How an antibody Fv meets a DUF7662 domain-containing protein

The target is a DUF7662 domain-containing protein from Bacillaceae, and the sequence shown may be one domain of it.

Target sequence: MPKISVYLPLSHYLEQQVSAGKSLVKLSFNEIENLIKGELPPTARNNRNWWANSYNEKSRQCSAWLDYNWIKEDVKLKEEYVVFRYKT

Starting antibody, heavy (VH) then light (VL) variable domain: VH: QVQLVQSGAEMKKPGSSVKVSCKASGGDFSTKAIDWVRQAPGQGLEWMGGILPIDDTTKYAEKFQGRLTITADRATNTAYMELSSLRFEDTAIYYCARTKRSYDFSYVFYYWGQGTLVTVSS VL: DIVMTQSPLSLPVTPGEPASISCRSNQSLLDDDGFNALNWYLQRPGQSPQVLIYFLDFRAPGVPDRFSGSGSGTDFTLKISRVEAEDVGVYYCMQSLQLPVTFGPGTKVDIK

In silico complex, binder last:
Amino acid sequence: MPKISVYLPLSHYLEQQVSAGKSLVKLSFNEIENLIKGELPPTARNNRNWWANSYNEKSRQCSAWLDYNWIKEDVKLKEEYVVFRYKT
Amino acid sequence: QVQLVQSGAEMKKPGSSVKVSCKASGGDFSTKAIDWVRQAPGQGLEWMGGILPIDDTTKYAEKFQGRLTITADRATNTAYMELSSLRFEDTAIYYCARTKRSYDFSYVFYYWGQGTLVTVSS
Amino acid sequence: DIVMTQSPLSLPVTPGEPASISCRSNQSLLDDDGFNALNWYLQRPGQSPQVLIYFLDFRAPGVPDRFSGSGSGTDFTLKISRVEAEDVGVYYCMQSLQLPVTFGPGTKVDIK
């Protein structure tokens, strides 16, 4: 069901990084939670597949970066961060 | 970078039809909705409808139901609108517009074509 | 259909001074996630519209920070902190909460 995503502030942040000339962005999970003014779900903190660069029926959170021309390059669950790369 | 390039201006008689094309480049054509918005001379903007090319889902404003057809050709990355039974009040600039969100009719129009003037006169 | 209104419809401005445009809807534009589905476009003379601000207050890429959006529910404002000559054109608000998406009538901003 199409809805405005709670992750829209992450998308906006990534857009601003392109405007600032950055093509590689590292964000801690806490930084992401501050951007969205809410908590990441337990699956984001515990399951690498939540961060996958692919859509499926149940999981469209990757729209927050893929639709803005960023890909998830890496995620470190123990260290609690994700790395995004801008696609050229 | 996303670009939308529309076909050229059209002169039409009342009762005829017009088909306007919108060729997209850059980004993923299939997963992003393409919408059509028109602007009569000296007037504001009016949404007409849109299509999601991957499955051909279409949405139409009720006032255009029955005479507006929106299609997409994934082989050429081109969307089309065809408006039939033209009237004088259909004289307008017709824009195609596109969103960033995939698989969704998100109506934030980030990308706009240059517009196509359609003049309906006898 | 959600009806959008704007005031003023014509706004003469002096460069360097602030400007403010009001937009109202006849229904709340808050979505299920708490976002206001209210967007602002600028159409400069002879050009296609361009998005300035989406979902209330997110500036689109390349839009200067002198543009800001605010409001909630049914009452929204676009502000330009210091108007520049390139800011002339027609400003439209648009609701993106439900079909058909609808635009306000526009506010024409012109140099005095």

Where does the antibody sit? It covers the target's first residues, Met1 to Val6, the helical stretch holding Leu8, Pro9, Ser11, His12, Glu15 and Ser19, and a second region with Tyr55, Arg60, Ser63, Ala64, Asp67 and Tyr68. The surface mixes greasy patches with charges, notably Glu15, Asp67, Lys3 and Arg60. Binder residues carry the prefix H: or L: and are numbered sequentially along each chain; target residues are called target residues.

How far can the results be trusted? Structures and outcomes alike are computed: each verdict condenses how a prediction model sees the interface, and nothing here was measured in a laboratory. Each trial edits the best design so far, called the reference.

1. What happens when two charged residues of the third heavy-chain loop (CDR-H3) turn greasy, H:Lys100 to Leu and H:Asp104 to Leu? The double edit is far inferior by the score, so the starting design stays the reference. There, H:Lys100 forms a salt bridge with target Glu15 and lies against target Tyr68, while H:Asp104 only grazes target Pro2 and Lys3. The edited version has no reliably placed interface. Leucine has no charge to offer Glu15, which probably hurts, though the two edits are not separated.

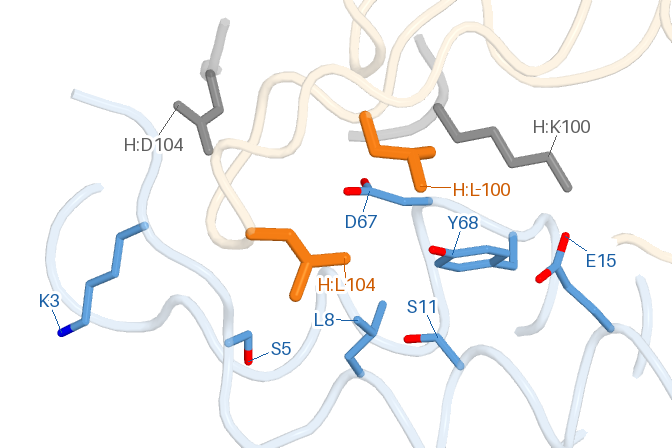
Trial 1, H:Lys100 to Leu and H:Asp104 to Leu: old side chains gray, new ones orange, with target residues including Glu15 and Tyr68 in blue. Throughout, dashed lines are the polar contacts of just the one model drawn; some don't hold up in repeat predictions, and the text doesn't count them.

2. What do two light-chain edits do, L:Asp31 to Ser in CDR-L1 and L:Leu97 to Tyr in CDR-L3? Together they make a better predicted binder, and the pair becomes the reference. L:Ser31 touches target Ile4 as lightly as the aspartate did. L:Leu97 had no steady contact, whereas L:Tyr97 rests on target Met1. Elsewhere, H:Arg101 gains a hydrogen bond to target Ser5, while L:Asp33 loses its packing on target Val6. The new aromatic contact is a likely contributor, not a proven cause.

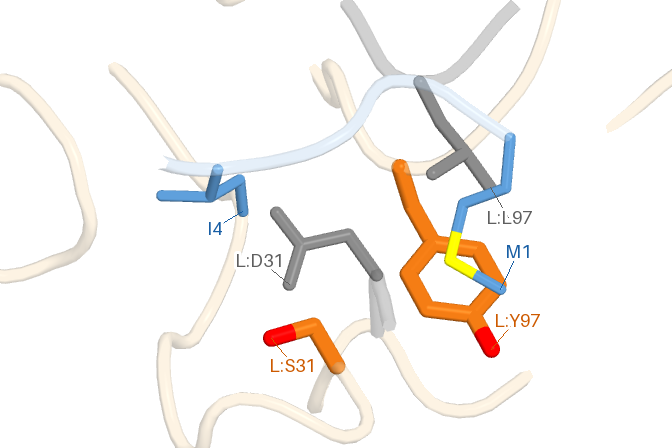
Trial 2, L:Leu97 to Tyr and L:Asp31 to Ser, near target Met1 and Ile4.

3. Can L:Tyr54, a framework residue beside CDR-L2, become Arg while L:Ser96 in CDR-L3 becomes Tyr? Predicted affinity decreases sharply, and the reference is unchanged. L:Tyr54 sits against target His12 and hydrogen-bonds to target Glu15; L:Ser96 merely brushes target Pro2. With both edits, the model finds no dependable arrangement. Arginine's charge is opposite to that of Glu15, so charge alone does not account for the loss, and the contacts cannot say which edit matters more.

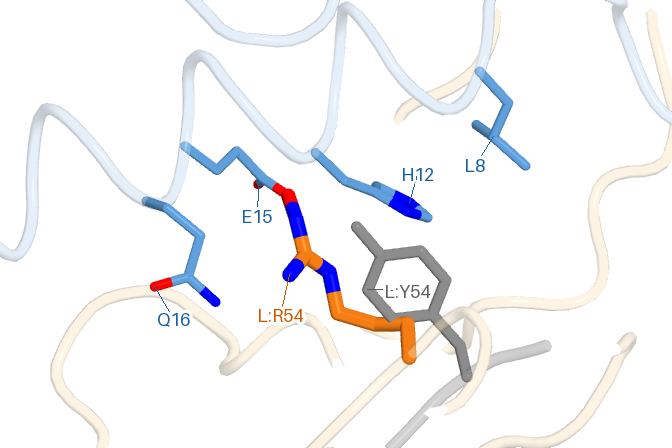
Trial 3, L:Tyr54 to Arg, with target Leu8, His12, Glu15 and Gln16.

4. What follows from L:Asp33 to Ile in CDR-L1 together with L:Leu99 to Glu in CDR-L3? The result is far superior by the score, and both edits are carried forward. L:Asp33 only skimmed target Ile4; L:Ile33 packs on both Ile4 and Val6. L:Glu99 now lies against target Pro2, where leucine had no lasting contact. H:Arg101 loses hydrogen bonds to target Ser5 and Ser11, yet the design still gains. A greasy side chain suits two greasy neighbors better than a charged one, a plausible part of the improvement.

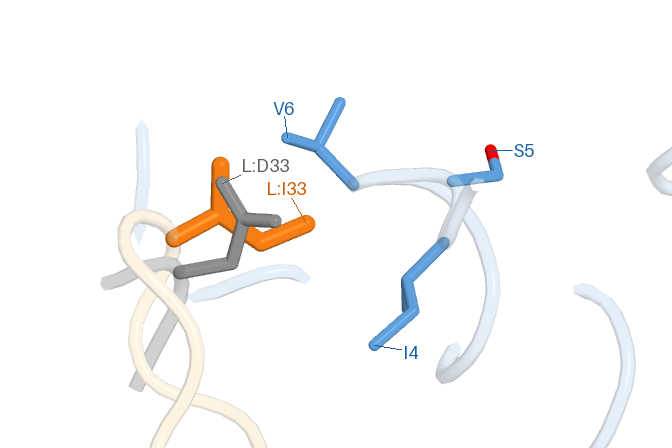
Trial 4, L:Asp33 to Ile, beside target Ile4, Ser5 and Val6.

5. Does trimming two greasy side chains matter, with L:Ile33 to Val in CDR-L1 and L:Phe55 to Leu in CDR-L2? Yes: the pair is a poorer predicted binder, and the reference holds. Both positions keep their partners, target Ile4 and Val6 for residue 33, target Ile4 and Leu8 for residue 55. Nearby, the backbone of L:Arg59 loses its hydrogen bonds to target His12 and Gln16. Smaller side chains may fill the greasy patch less fully, but the edits are not tested apart.

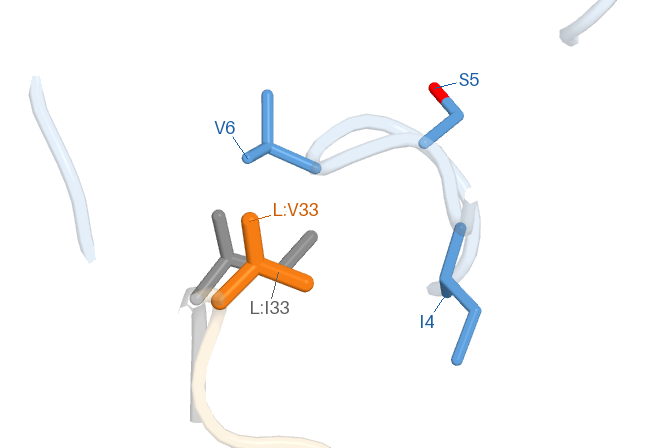
Trial 5, L:Ile33 to Val, beside target Ile4, Ser5 and Val6.

6. What if L:Ala37 in CDR-L1 becomes Phe and L:Arg59 in CDR-L2 becomes Thr? Predicted affinity decreases by a large margin, leaving the reference in place. Yet the contacts look richer. L:Phe37 packs on target Ile4, where alanine reached nothing, and L:Thr59 keeps the backbone hydrogen bonds to target His12 and Gln16 while adding one from its side chain to Gln16. These contacts do not explain the drop; added contacts are no guarantee of a better score.

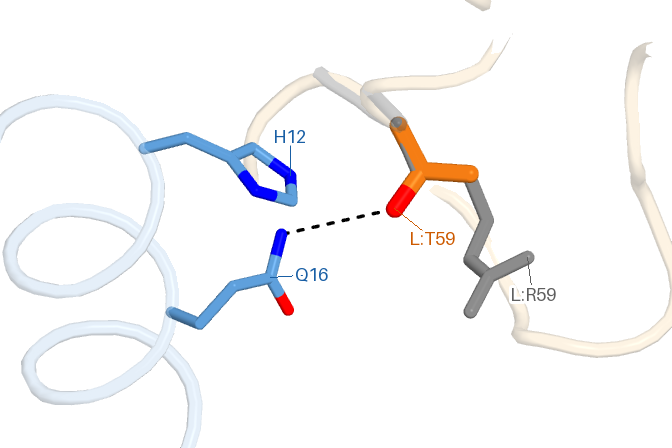
Trial 6, L:Arg59 to Thr, with target His12 and Gln16.

7. How does CDR-H3 respond to H:Lys100 to Arg with H:Tyr103 to Gly? The combination is inferior by the score, so neither edit is kept. H:Arg100 preserves the salt bridge with target Glu15 and the packing on target Tyr68, and its side chain adds a hydrogen bond to Tyr68's backbone. H:Tyr103, however, packed on target Tyr55 and Arg60, and glycine leaves only a faint touch on Arg60. The missing aromatic side chain is the likelier cost, though the pairing leaves that unproven.

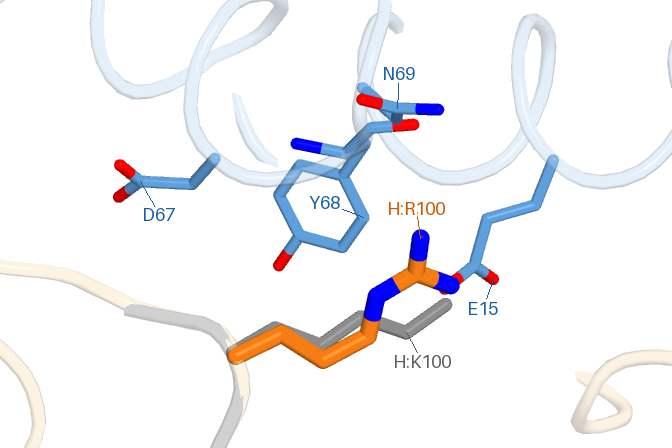
Trial 7, H:Lys100 to Arg, with target Glu15, Asp67, Tyr68 and Asn69.

8. What comes of H:Arg101 to Phe in CDR-H3 alongside L:Tyr54 to Ser in the framework? A much poorer predicted binder; the reference stands. H:Phe101 still packs on target Tyr68, as arginine did. L:Ser54 loses everything the tyrosine had: packing on target Leu8 and His12 and a hydrogen bond to target Glu15. H:Tyr110 also lets go of Glu15, despite new contacts between H:Asp104 and target Lys3. Serine is probably too small to replace the tyrosine, but the phenylalanine may also contribute.

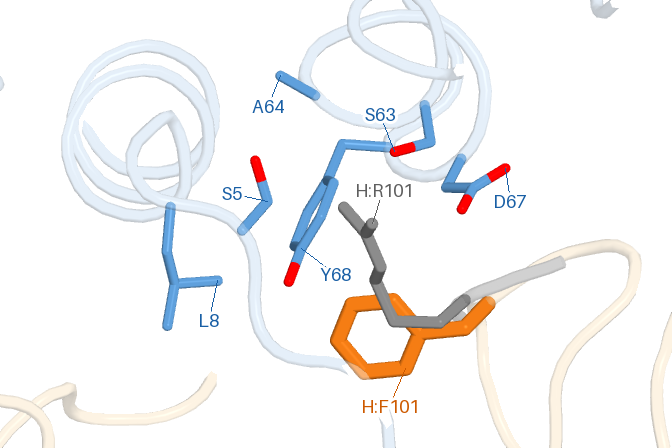
Trial 8, H:Arg101 to Phe, among target residues including Ser63, Asp67 and Tyr68.

9. What do H:Tyr110 to Phe, at the far end of CDR-H3, and L:Tyr54 to Gly do together? They leave the design far inferior by the score, and it is set aside. H:Tyr110 both hydrogen-bonds to and packs on target Glu15; H:Phe110 scarcely meets it. L:Gly54 has no steady contact, giving up target Leu8, His12 and Glu15. Both edits remove a polar hydroxyl that served Glu15, which offers a reasonable explanation without dividing the blame.

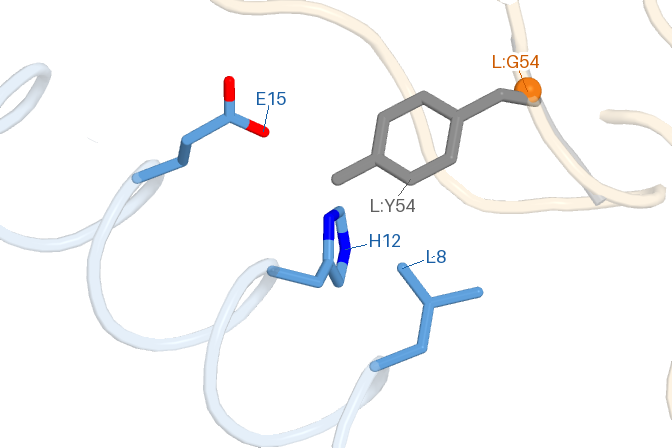
Trial 9, L:Tyr54 to Gly, with target Leu8, His12 and Glu15.

10. Is there room for H:Ser102 to Phe in CDR-H3, tried with L:Tyr54 to Gly? Predicted affinity decreases greatly, and the reference remains. H:Phe102 keeps its packing on target Tyr55, adds Leu66 and Asp67, and makes backbone hydrogen bonds to target Arg60 and Asp67. It loses serine's side-chain hydrogen bond to Asp67, and H:Lys32 loses its salt bridge there. L:Gly54 again contacts nothing steadily. Swapping a small polar group for a bulky greasy one beside an acid may hurt, but the glycine clouds the verdict.

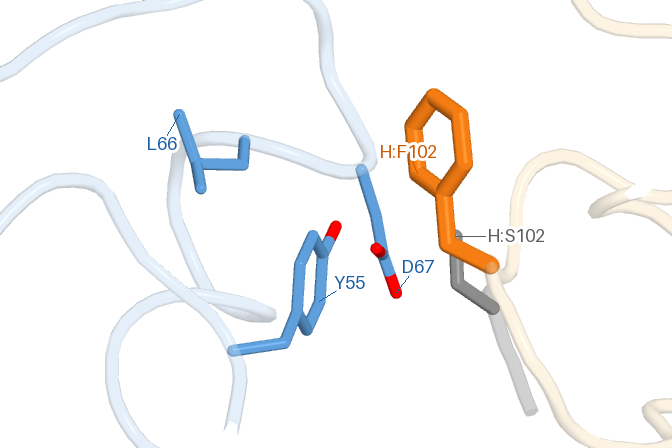
Trial 10, H:Ser102 to Phe, with target Tyr55, Leu66 and Asp67.

11. What if H:Tyr110 to Phe is paired instead with L:Ser31 to Leu in CDR-L1? This too is a far poorer predicted binder, and the reference does not move. L:Leu31 gains packing on target Ile4, and H:Asp104 now packs on target Lys3. Against that, H:Phe110 loses the hydrogen bond and packing at target Glu15, and L:Tyr97 comes off target Met1. Losing the polar group facing Glu15 is a consistent suspect, since this phenylalanine does badly with either partner edit.

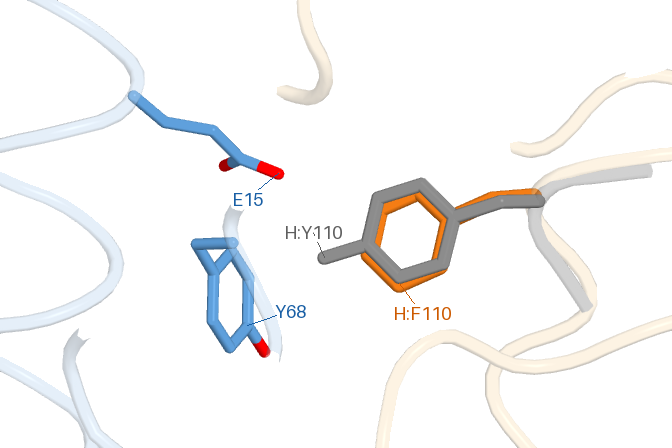
Trial 11, H:Tyr110 to Phe, with target Glu15 and Tyr68.

12. And what if H:Tyr110 becomes Arg, while H:Asp104 becomes Glu? Predicted affinity increases, and this design becomes the reference. H:Arg110 forms a salt bridge with target Glu15, replacing the tyrosine's hydrogen bond and packing. H:Glu104 grazes target Lys3 just as aspartate did. H:Lys100 gives up its own salt bridge with Glu15. Opposite charges at position 110 offer a sensible reason for the gain, though the glutamate's share is unknown.

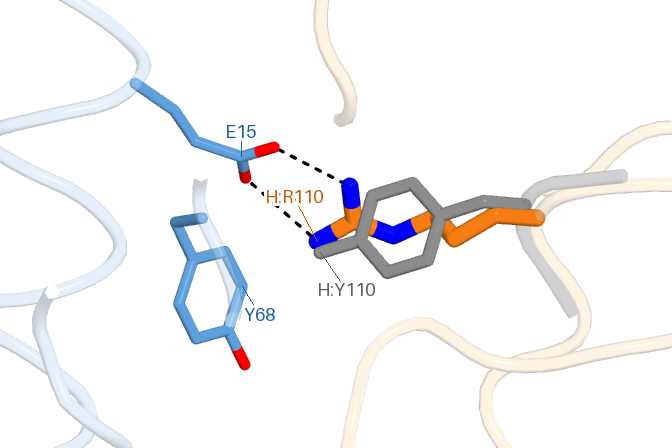
Trial 12, H:Tyr110 to Arg, with target Glu15 and Tyr68.

13. Does a larger ring help in CDR-L1, with L:Ile33 to Phe and, in CDR-L2, L:Phe55 to Leu? The design is much inferior by the score, so the reference is retained. L:Phe33 holds on to target Val6 but loses target Ile4. L:Leu55 likewise loses Ile4 and keeps target Leu8. H:Arg101 gains a hydrogen bond to target Ser63, which does not rescue the score. Both positions abandon the same greasy residue, a likely weakness that cannot be pinned on one edit.

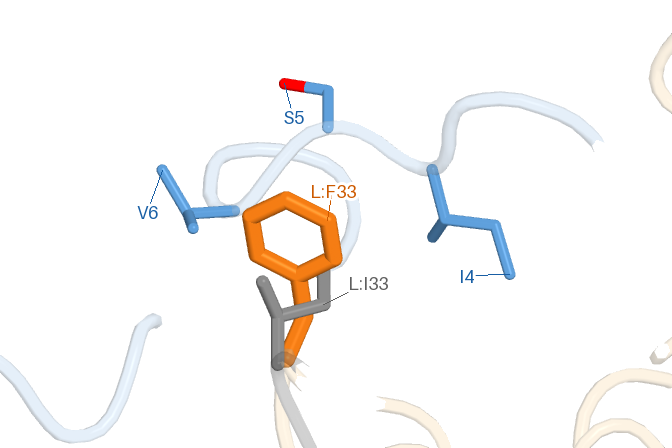
Trial 13, L:Ile33 to Phe, beside target Ile4, Ser5 and Val6.

14. What happens when two Asn residues enter, H:Arg101 to Asn in CDR-H3 and L:Phe58 to Asn in CDR-L2? Predicted affinity falls a long way, and neither edit survives. H:Asn101 trades packing on target Tyr68 for a hydrogen bond to it. L:Phe58 packs on target Leu8, Pro9 and His12; L:Asn58 keeps only His12. H:Lys100 regains its salt bridge with target Glu15, without restoring the score. A polar side chain fits poorly against Leu8 and Pro9, which probably accounts for some of the loss.

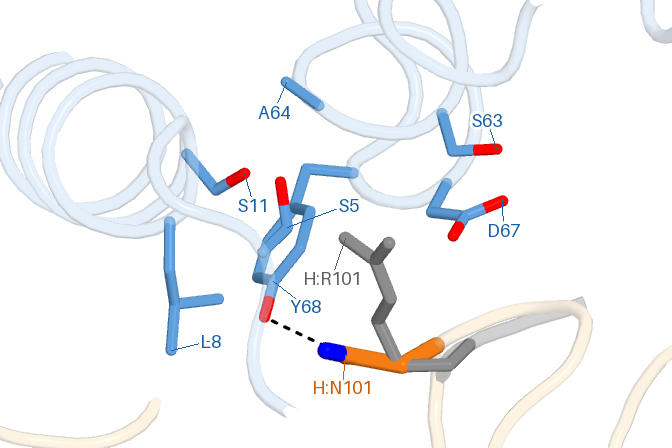
Trial 14, H:Arg101 to Asn, among target residues including Ser11, Ser63 and Tyr68.

15. How does H:Arg101 to Tyr fare with L:Phe58 to Ser? It is a far poorer predicted binder, and the reference persists. The starting contacts are those of the previous trial: arginine against target Tyr68, phenylalanine against target Leu8, Pro9 and His12. Here the model settles on no trustworthy interface, so the new side chains cannot be assigned contacts. Losing the greasy ring at position 58 is again a plausible factor, with the tyrosine's effect unresolved.

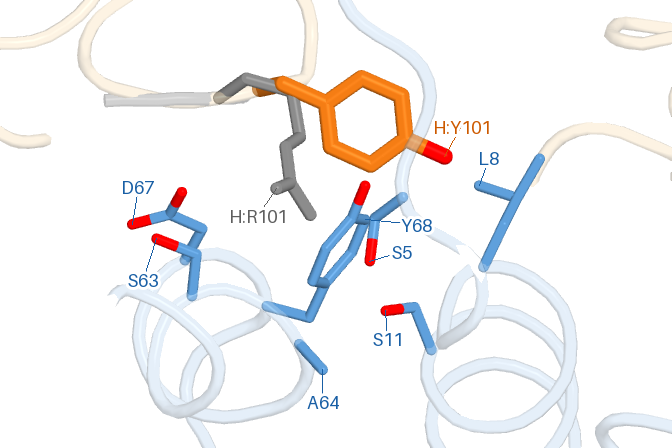
Trial 15, H:Arg101 to Tyr, with the variant laid onto the earlier design's pose near target residues including Asp67 and Tyr68.

16. What about two further CDR-H3 edits, H:Arg101 to Leu and H:Phe105 to Lys? The pair is far inferior by the score, and the reference is kept. H:Leu101 still packs on target Tyr68, so that contact alone cannot explain the result. H:Lys105 lightly touches target Pro2, as phenylalanine did, and now target Lys3 as well. Placing a positive charge near another is a possible drawback, as is losing arginine's charge at 101.

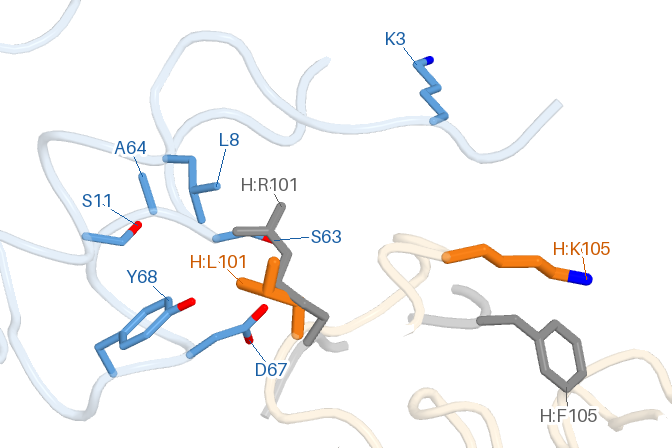
Trial 16, H:Arg101 to Leu and H:Phe105 to Lys, among target residues including Lys3, Asp67 and Tyr68.

Which design is best overall? The one from trial 12, which is far superior by the score to the starting antibody and has a confidently predicted interface. It carries L:Ser31, L:Tyr97, L:Ile33, L:Glu99, H:Glu104 and H:Arg110.

Final design, heavy then light variable domain: VH: QVQLVQSGAEMKKPGSSVKVSCKASGGDFSTKAIDWVRQAPGQGLEWMGGILPIDDTTKYAEKFQGRLTITADRATNTAYMELSSLRFEDTAIYYCARTKRSYEFSYVFRYWGQGTLVTVSS VL: DIVMTQSPLSLPVTPGEPASISCRSNQSLLSDIGFNALNWYLQRPGQSPQVLIYFLDFRAPGVPDRFSGSGSGTDFTLKISRVEAEDVGVYYCMQSYQEPVTFGPGTKVDIK

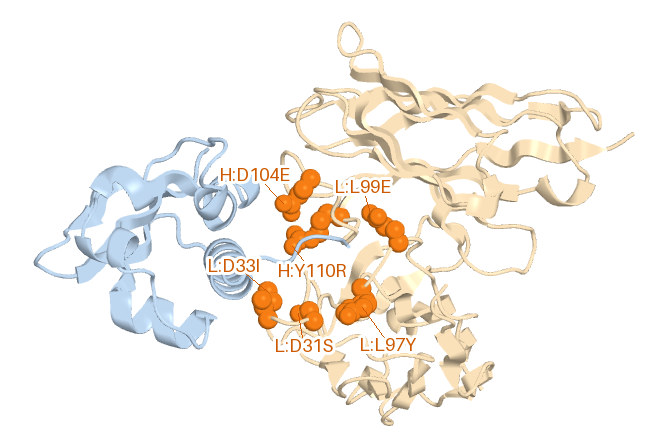
The whole final complex, target pale blue and binder pale orange, with side chains that differ from the start as orange spheres.

What does this target want from a binder? The predictions favor a greasy light-chain surface over target Ile4, Val6, Leu8 and Pro9. Isoleucine at L:33 outdoes aspartate, valine and phenylalanine in the pairs tried, and phenylalanine is favored at L:55 and L:58. L:Tyr97 adds an aromatic contact at Met1. At L:54, tyrosine is the safest choice, as arginine, serine and glycine all accompany large losses.

On the heavy chain, target Glu15 favors a polar or, better, positive partner: at H:110 arginine leads, tyrosine follows and phenylalanine trails. A positive residue is also preferred at H:100, where leucine fares badly. Keep H:Arg101, since every neutral replacement loses heavily, although always beside another edit. Small, polar H:Ser102 suits Asp67, and H:Tyr103 covers Tyr55 and Arg60.

What is best avoided? Polar side chains against the greasy patch, greasy ones in place of partners for Glu15, and trust in contact gains alone. Because edits came in pairs, these remain predicted preferences, not isolated effects.